# Single replacements in a nanobody against DNA polymerase III subunit beta

The target is DNA polymerase III subunit beta from the TACK group.

Target sequence: MSENSSVLDKLQVPIEVKKALRAFLTRVGEVLGRDVEIYLFGSFARGDWLKDSDLDLIVVSTKFRGLDLGKRYALVRNLLSFRVSVEMLLYTPEEFEEARKRSIVLKDAEEYWVKLR

Starting nanobody, numbered sequentially along the chain: QVQLVESGGGLVQAGGSLRLSCAASGFNVSRYNMAWFRRAPGKEREFVAAIRRSWGTTYYTDSVKGRFTISRDHAKNTVSLQMNSLRPEDTAVYYCARAGGPDFTHSESSFEYWGQGTRVTVSA

Predicted starting complex, target first:
Amino acid sequence: MSENSSVLDKLQVPIEVKKALRAFLTRVGEVLGRDVEIYLFGSFARGDWLKDSDLDLIVVSTKFRGLDLGKRYALVRNLLSFRVSVEMLLYTPEEFEEARKRSIVLKDAEEYWVKLR
Amino acid sequence: QVQLVESGGGLVQAGGSLRLSCAASGFNVSRYNMAWFRRAPGKEREFVAAIRRSWGTTYYTDSVKGRFTISRDHAKNTVSLQMNSLRPEDTAVYYCARAGGPDFTHSESSFEYWGQGTRVTVSA
Repeated sequence: MSENSSVLDKLQVPIEVKKALRAFLTRVGEVLGRDVEIYLFGSFARGDWLKDSDLDLIVVSTKFRGLDLGKRYALVRNLLSFRVSVEMLLYTPEEFEEARKRSIVLKDAEEYWVKLR
Repeated sequence: QVQLVESGGGLVQAGGSLRLSCAASGFNVSRYNMAWFRRAPGKEREFVAAIRRSWGTTYYTDSVKGRFTISRDHAKNTVSLQMNSLRPEDTAVYYCARAGGPDFTHSESSFEYWGQGTRVTVSA
């Protein structure tokens, strides 16, 4: 099993969240390629989540090049269970590097995010 | 027909407090990233504070940390800015804004809808 599987198993999050993440991680490489990166942030990464917290994910993929946000969501939305409320930030690698320099959200999240892939 | 209407501005002495309110219509404030910006005389509009949708992580520009608190009221569909320990350099027109997407920067370009602003004057 990969290092990503071990990281996921160690997360202290609700079972529904862990199941959703496992299913997503299992399939995401087939849709977005082997170079996809996945980061968990927000309350589930910090450990201060509440029962109704959103699952906050960053997805970085070269497959997003030339696609608007709607098309990017269309590639990945169905890989996550509709039982889990999710917020996704979807970047190309180039956009991700720029966002890490300027985004308020990413600058904060980088201090504690958990790389899942 | 998204609308944002600020209120609560006025004249206050240094060290005083004001609470600004932003009434939103046409959308639920809890479903969008919301922010306050301000424009001091002769300056560009600058970021003050933001609150993320859902669970409401808050962000502040350094000059207001510890003095200002952004919050929202789901029942009234408002976003507020509590401003304490006011200083003359806080004098500005304050604007409420809604982000255009799930992420945002300190830049005005991250925000799609704007109110007309409410004036705050802090006297020495």

Every structure and effect described here comes from computational prediction, and none has been measured.

## H106D

Replacing H106 in the binder's CDR3 with aspartate raises predicted affinity. Both side chains rest against target I104, so the position keeps its partner while becoming smaller and negatively charged. Elsewhere, binder R52 loses its salt bridge to target E87, and binder D103 stops packing against target V105. These contacts do not explain the gain. H106D is carried forward in the best design so far, the incumbent.

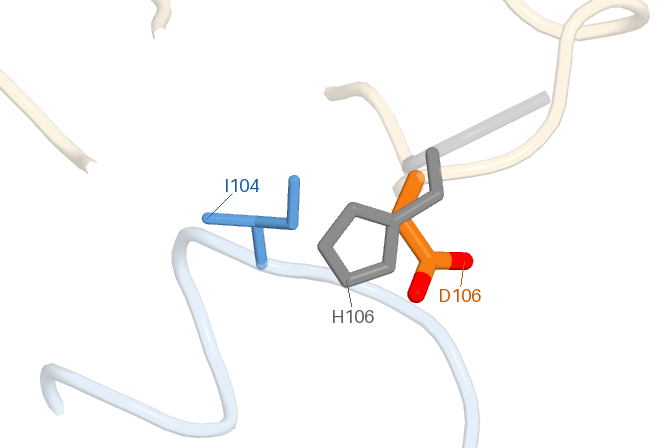
H106D beside target I104, with the old side chain in gray, the new one in orange and the target in blue. Only one of the repeated predictions is pictured each time, with dashes for its possible hydrogen bonds; the description keeps to bonds found in a majority of the models.

## T105D

If T105D goes ahead, the incumbent is expected to remain by far the better binder. In CDR3, T105 lies against target R102, whereas the aspartate variant cannot be placed reliably on the target. An acid beside an arginine looks attractive, but a salt bridge needs suitable geometry as well as opposite charges. The extra charge may also be awkward in a loop already carrying D103 and D106.

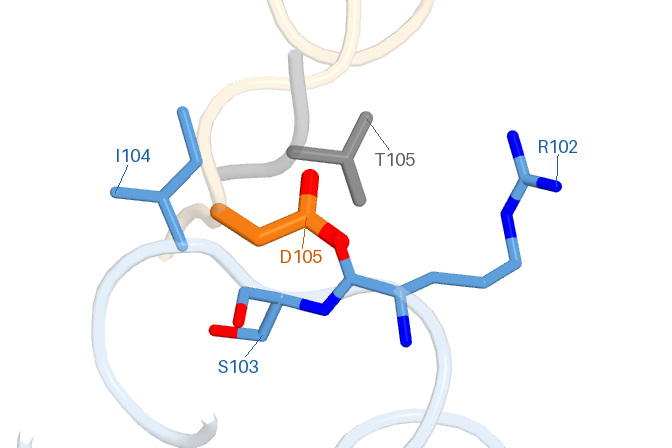
T105D laid onto the earlier design's pose, with target R102, S103 and I104.

## W55G

With W55G in CDR2, the resulting nanobody is predicted to bind more tightly than the incumbent. The tryptophan packs against target D54 and hydrogen-bonds to it, while glycine makes no lasting contact.

The neighbors adjust. Binder S54 now packs against target D54 and trades its hydrogen bond to target E87 for one to target D56. Target V105 gains contact with binder R52 and loses it with binder Y59. Removing the bulky ring and freeing the backbone may let CDR2 settle better against this acidic patch. The incumbent now carries H106D and W55G.

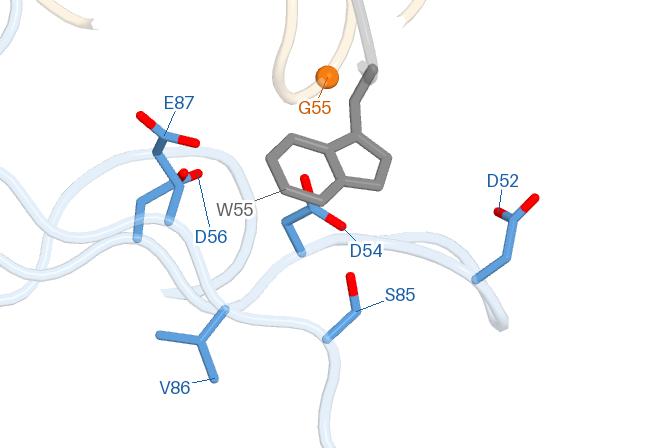
W55G with target D52, D54, D56 and E87 among the residues shown.

## Y59L

For the binder carrying Y59L, predicted association is strongly disfavored relative to the incumbent. Y59 in CDR2 lies across target I104 and D108, and with leucine no dependable binding arrangement emerges. Leucine is hydrophobic but shorter and branched, so the reach or flat face of tyrosine is probably what this site needs.

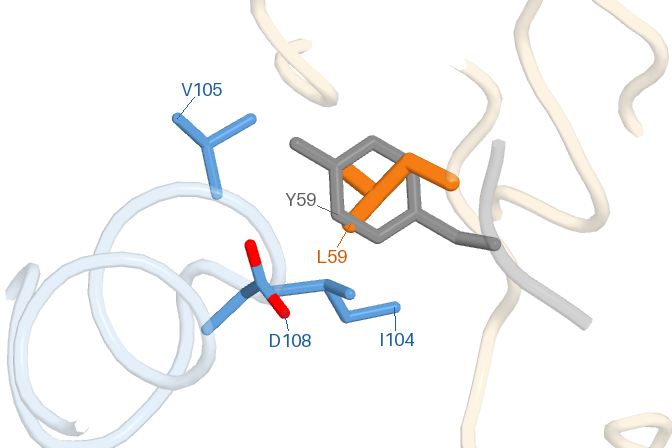
Y59L with target I104, V105 and D108.

## R52K

The effect of R52K on predicted binding is strongly negative. This CDR2 arginine forms a salt bridge with target D56 and presses against target F41 and V105. Lysine keeps that bridge and adds one to target E87, but gives up the packing.

The nanobody also shifts. Binder N33 gains a hydrogen bond to target E87, and binder R53 and S54 gain bonds to the target backbone. However, S54 loses its bond to target D56 and its packing against target E87, and binder P102 leaves target L89. The new polar contacts apparently cannot make up for the fit of arginine's broad, flat guanidinium group.

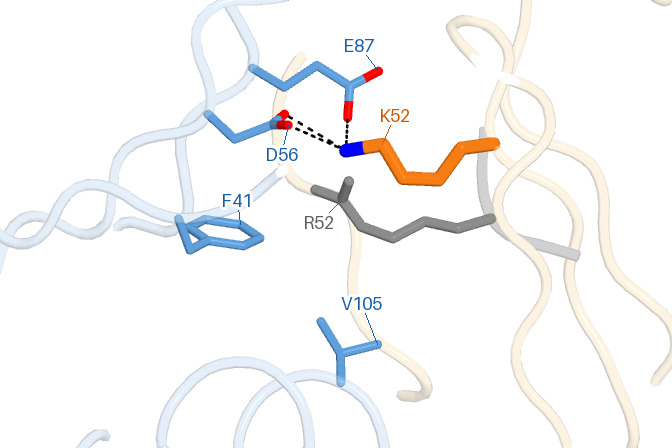
R52K with target F41, D56, E87 and V105.

## D103E

Lengthening the acidic side chain with D103E sharply lowers predicted affinity. Binder D103 in CDR3 hydrogen-bonds to target Y91 and S103, and the glutamate variant has no well-defined placement. Since the charge is unchanged, the likely problem is geometry: an extra methylene could carry the carboxylate past the spot where it meets both partners.

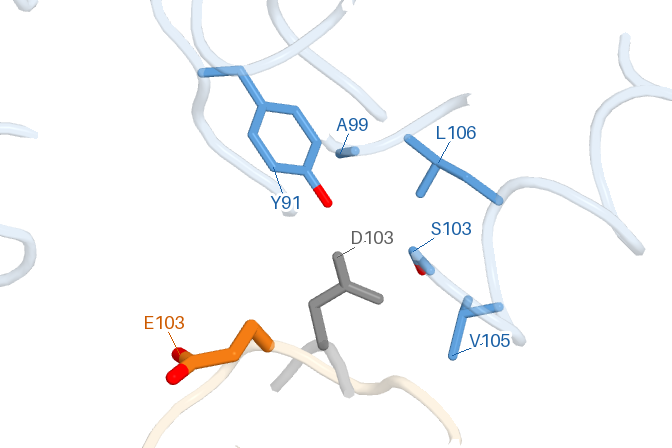
D103E superimposed on the earlier design's pose, with target Y91, A99, S103, V105 and L106.

## R52M

If R52M is made, the incumbent stays well ahead in predicted binding. Arginine's contacts with target F41, V105 and D56 give way to a complex too uncertain to interpret. Methionine is long and can pack, but it is neither charged nor flat, which suggests that a flexible hydrophobic chain is not enough at this CDR2 position.

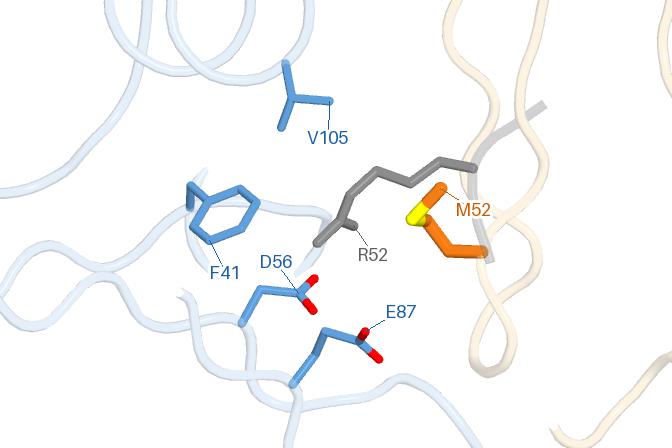
R52M with target F41, D56, E87 and V105.

## D103K

The D103K variant is modelled as a far looser binder than the incumbent. Reversing the charge removes the hydrogen bonds to target Y91 and S103, and the lysine lies against target L69 in a shifted complex.

Binder R52 leaves target F41 and V105, and binder S54 loses its hydrogen bond to target D54 while coming against target S53. Binder N33 and R52 form new polar links to target E87. Together with D103E, this suggests that the short aspartate helps hold the whole nanobody in register.

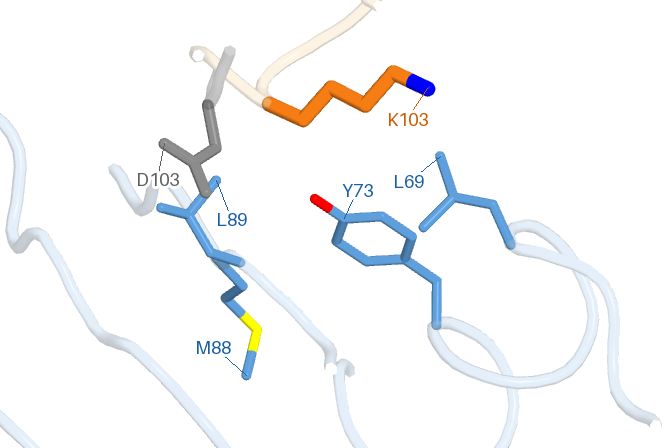
D103K with the old binder laid onto the new pose, showing target L69, Y73, M88 and L89.

## D106W

With D106W in CDR3, computed association is less favorable than for the incumbent. Tryptophan keeps the aspartate's contact with target I104 and also reaches target K107. Touching more of the target is not automatically useful: the added packing may be worth less than a small, negatively charged side chain near that lysine.

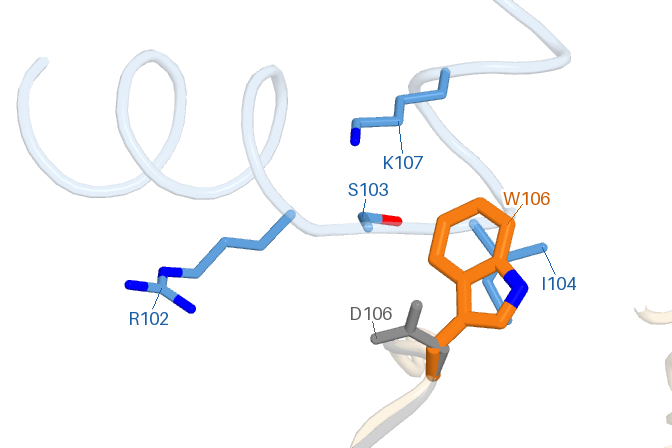
D106W with target R102, S103, I104 and K107.

## T57S

T57S has a large negative effect on predicted binding. T57 in CDR2 only grazes target R46 and D108. Serine retains just the faint contact with R46, while binder Y59 gains packing against target V105. Such small changes do not account for the size of the loss. One possibility is that threonine's branched side chain helps keep the loop in shape.

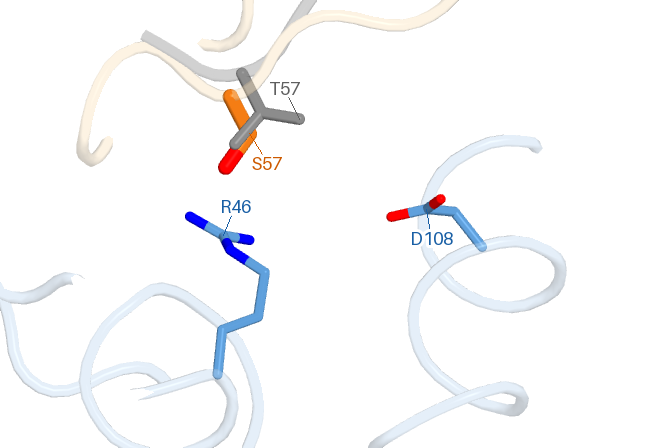
T57S with target R46 and D108.

## R52Y

Putting tyrosine in place of binder R52 lowers predicted affinity. The ring preserves the packing against target F41 and V105, but the salt bridge to target D56 disappears, and binder D106 loses contact with target I104.

The setback is smaller than with lysine or methionine. A reasonable reading is that a flat side chain supplies much of what this site needs, and that arginine does best by pairing that shape with a positive charge.

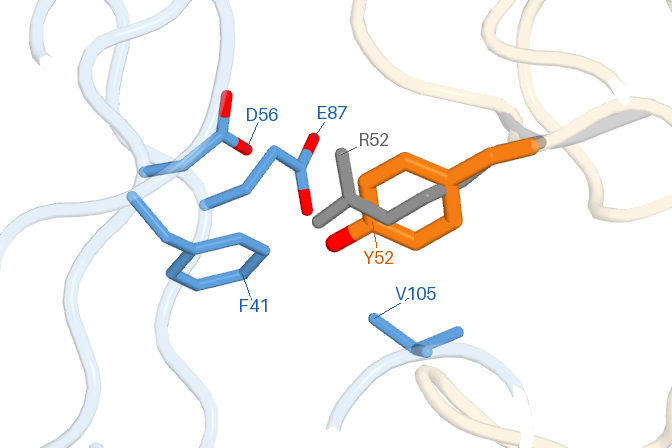
R52Y with target F41, D56, E87 and V105.

## F104H

If F104H goes ahead, the incumbent is predicted to be much the stronger binder. F104 in CDR3 sits against target I104 and V105, and its backbone hydrogen-bonds to the backbone of I104. The histidine variant finds no convincing position on the target. Its smaller, more polar ring probably suits these hydrophobic side chains poorly.

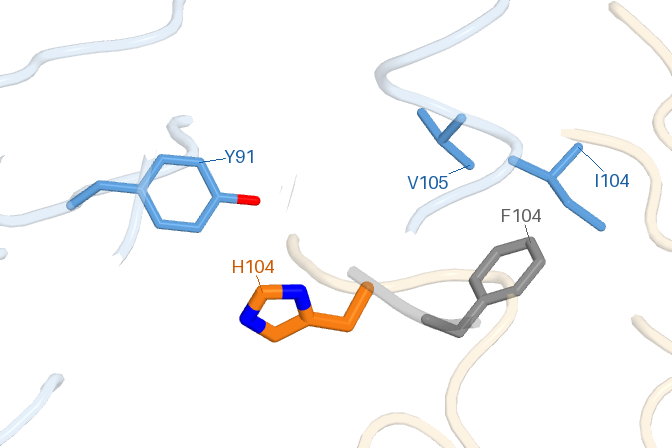
F104H with target Y91, I104 and V105.

## F104Q

With F104Q, the resulting nanobody is expected to bind far more loosely than the incumbent. Again, no trustworthy arrangement replaces phenylalanine's contacts with target I104 and V105. Glutamine has the same backbone atoms available for hydrogen bonding, as does histidine, so both results point to a need for hydrophobic bulk to seat this part of CDR3.

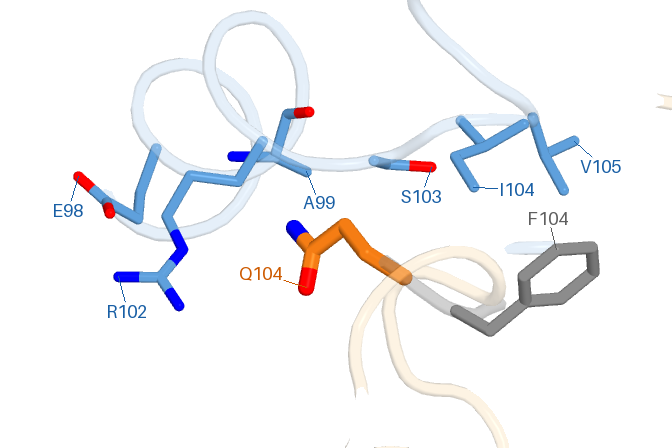
F104Q laid onto the earlier design's pose, with target residues including R102, S103, I104 and V105.

## T105H

For the T105H variant, modelled association is heavily disfavored relative to the incumbent. Binder T105 leans on target R102, whereas histidine contacts target S103 instead. Because aspartate also fares badly here, threonine's compact, branched shape may be what fits this stretch of CDR3 against R102.

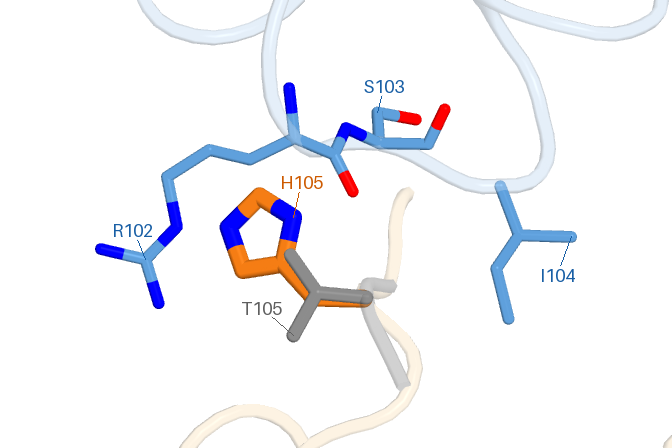
T105H with target R102, S103 and I104.

## G100K

The predicted effect of G100K on binding is positive. Neither glycine nor lysine at this CDR3 position makes a persistent contact with the target, although binder Y59 gains packing against target V105. That same gain accompanies the poor T57S result, so it is not a sufficient explanation.

The benefit may be indirect, since replacing glycine restricts the backbone and could favor the loop's bound shape. G100K joins H106D and W55G in the incumbent.

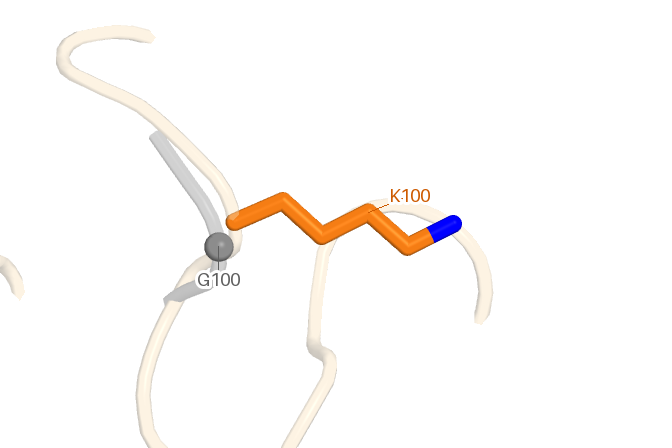
G100K, with no target residue close enough to be drawn.

## D106L

Replacing binder D106 with leucine lowers predicted affinity. Both residues touch target I104, so the contacts offer no clear cause. Leucine might seem the natural partner for an isoleucine, yet aspartate ranks above it, as it does above histidine and tryptophan. Negative charge or compatibility with water may matter more here than hydrophobic packing.

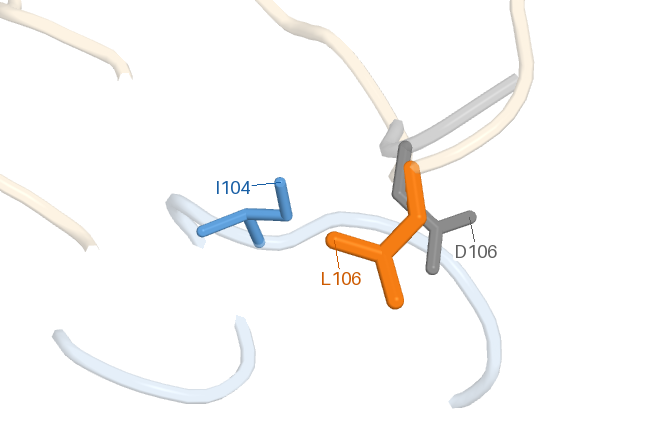
D106L beside target I104.

## The design carrying W55G, G100K and H106D

The best design overall combines W55G, G100K and H106D. Its predicted binding is far better than that of the starting nanobody, though confidence in the modelled interface is only moderate.

Final sequence: QVQLVESGGGLVQAGGSLRLSCAASGFNVSRYNMAWFRRAPGKEREFVAAIRRSGGTTYYTDSVKGRFTISRDHAKNTVSLQMNSLRPEDTAVYYCARAKGPDFTDSESSFEYWGQGTRVTVSA

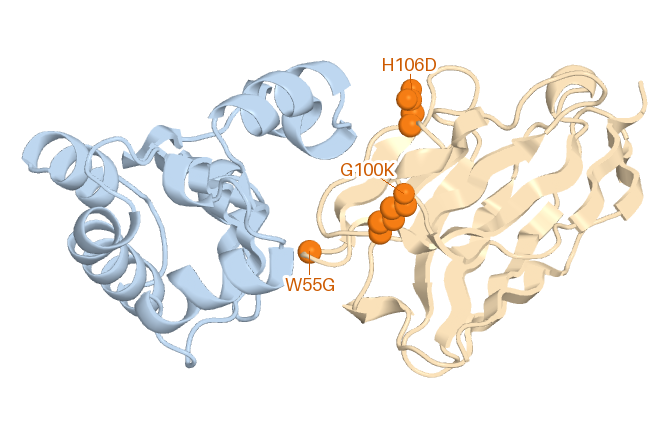
The whole final complex, with the target in pale blue, the binder in pale orange and the W55G, G100K and H106D replacements as orange spheres.

## What this target wants from a binder

The predictions favor aromatic side chains around the hydrophobic patch at target I104 and V105. Binder Y59 and F104 cover both residues, and framework F47, which is not varied here, also meets I104. Leucine at binder position 59 and histidine or glutamine at 104 are strongly disfavored.

Around that patch, shape appears to matter as much as charge. Binder position 52 does best with arginine, which packs against target F41 and V105 while pairing with target D56. Position 103 favors aspartate for hydrogen bonds to target Y91 and S103, and position 105 favors threonine against target R102. Binder R53 and S54 engage the acidic patch of target D54, D56 and E87, and binder P102 meets target L69 and L89, but no alternatives are tried at these positions.

At the binder's other varied positions, the predictions prefer glycine to tryptophan at 55, threonine to serine at 57, lysine to glycine at 100, and aspartate to larger or more hydrophobic residues at 106. They argue against adding bulk merely to gain contact, and against assuming that a conservative replacement is safe: R52K, D103E and T57S each carry a large predicted cost.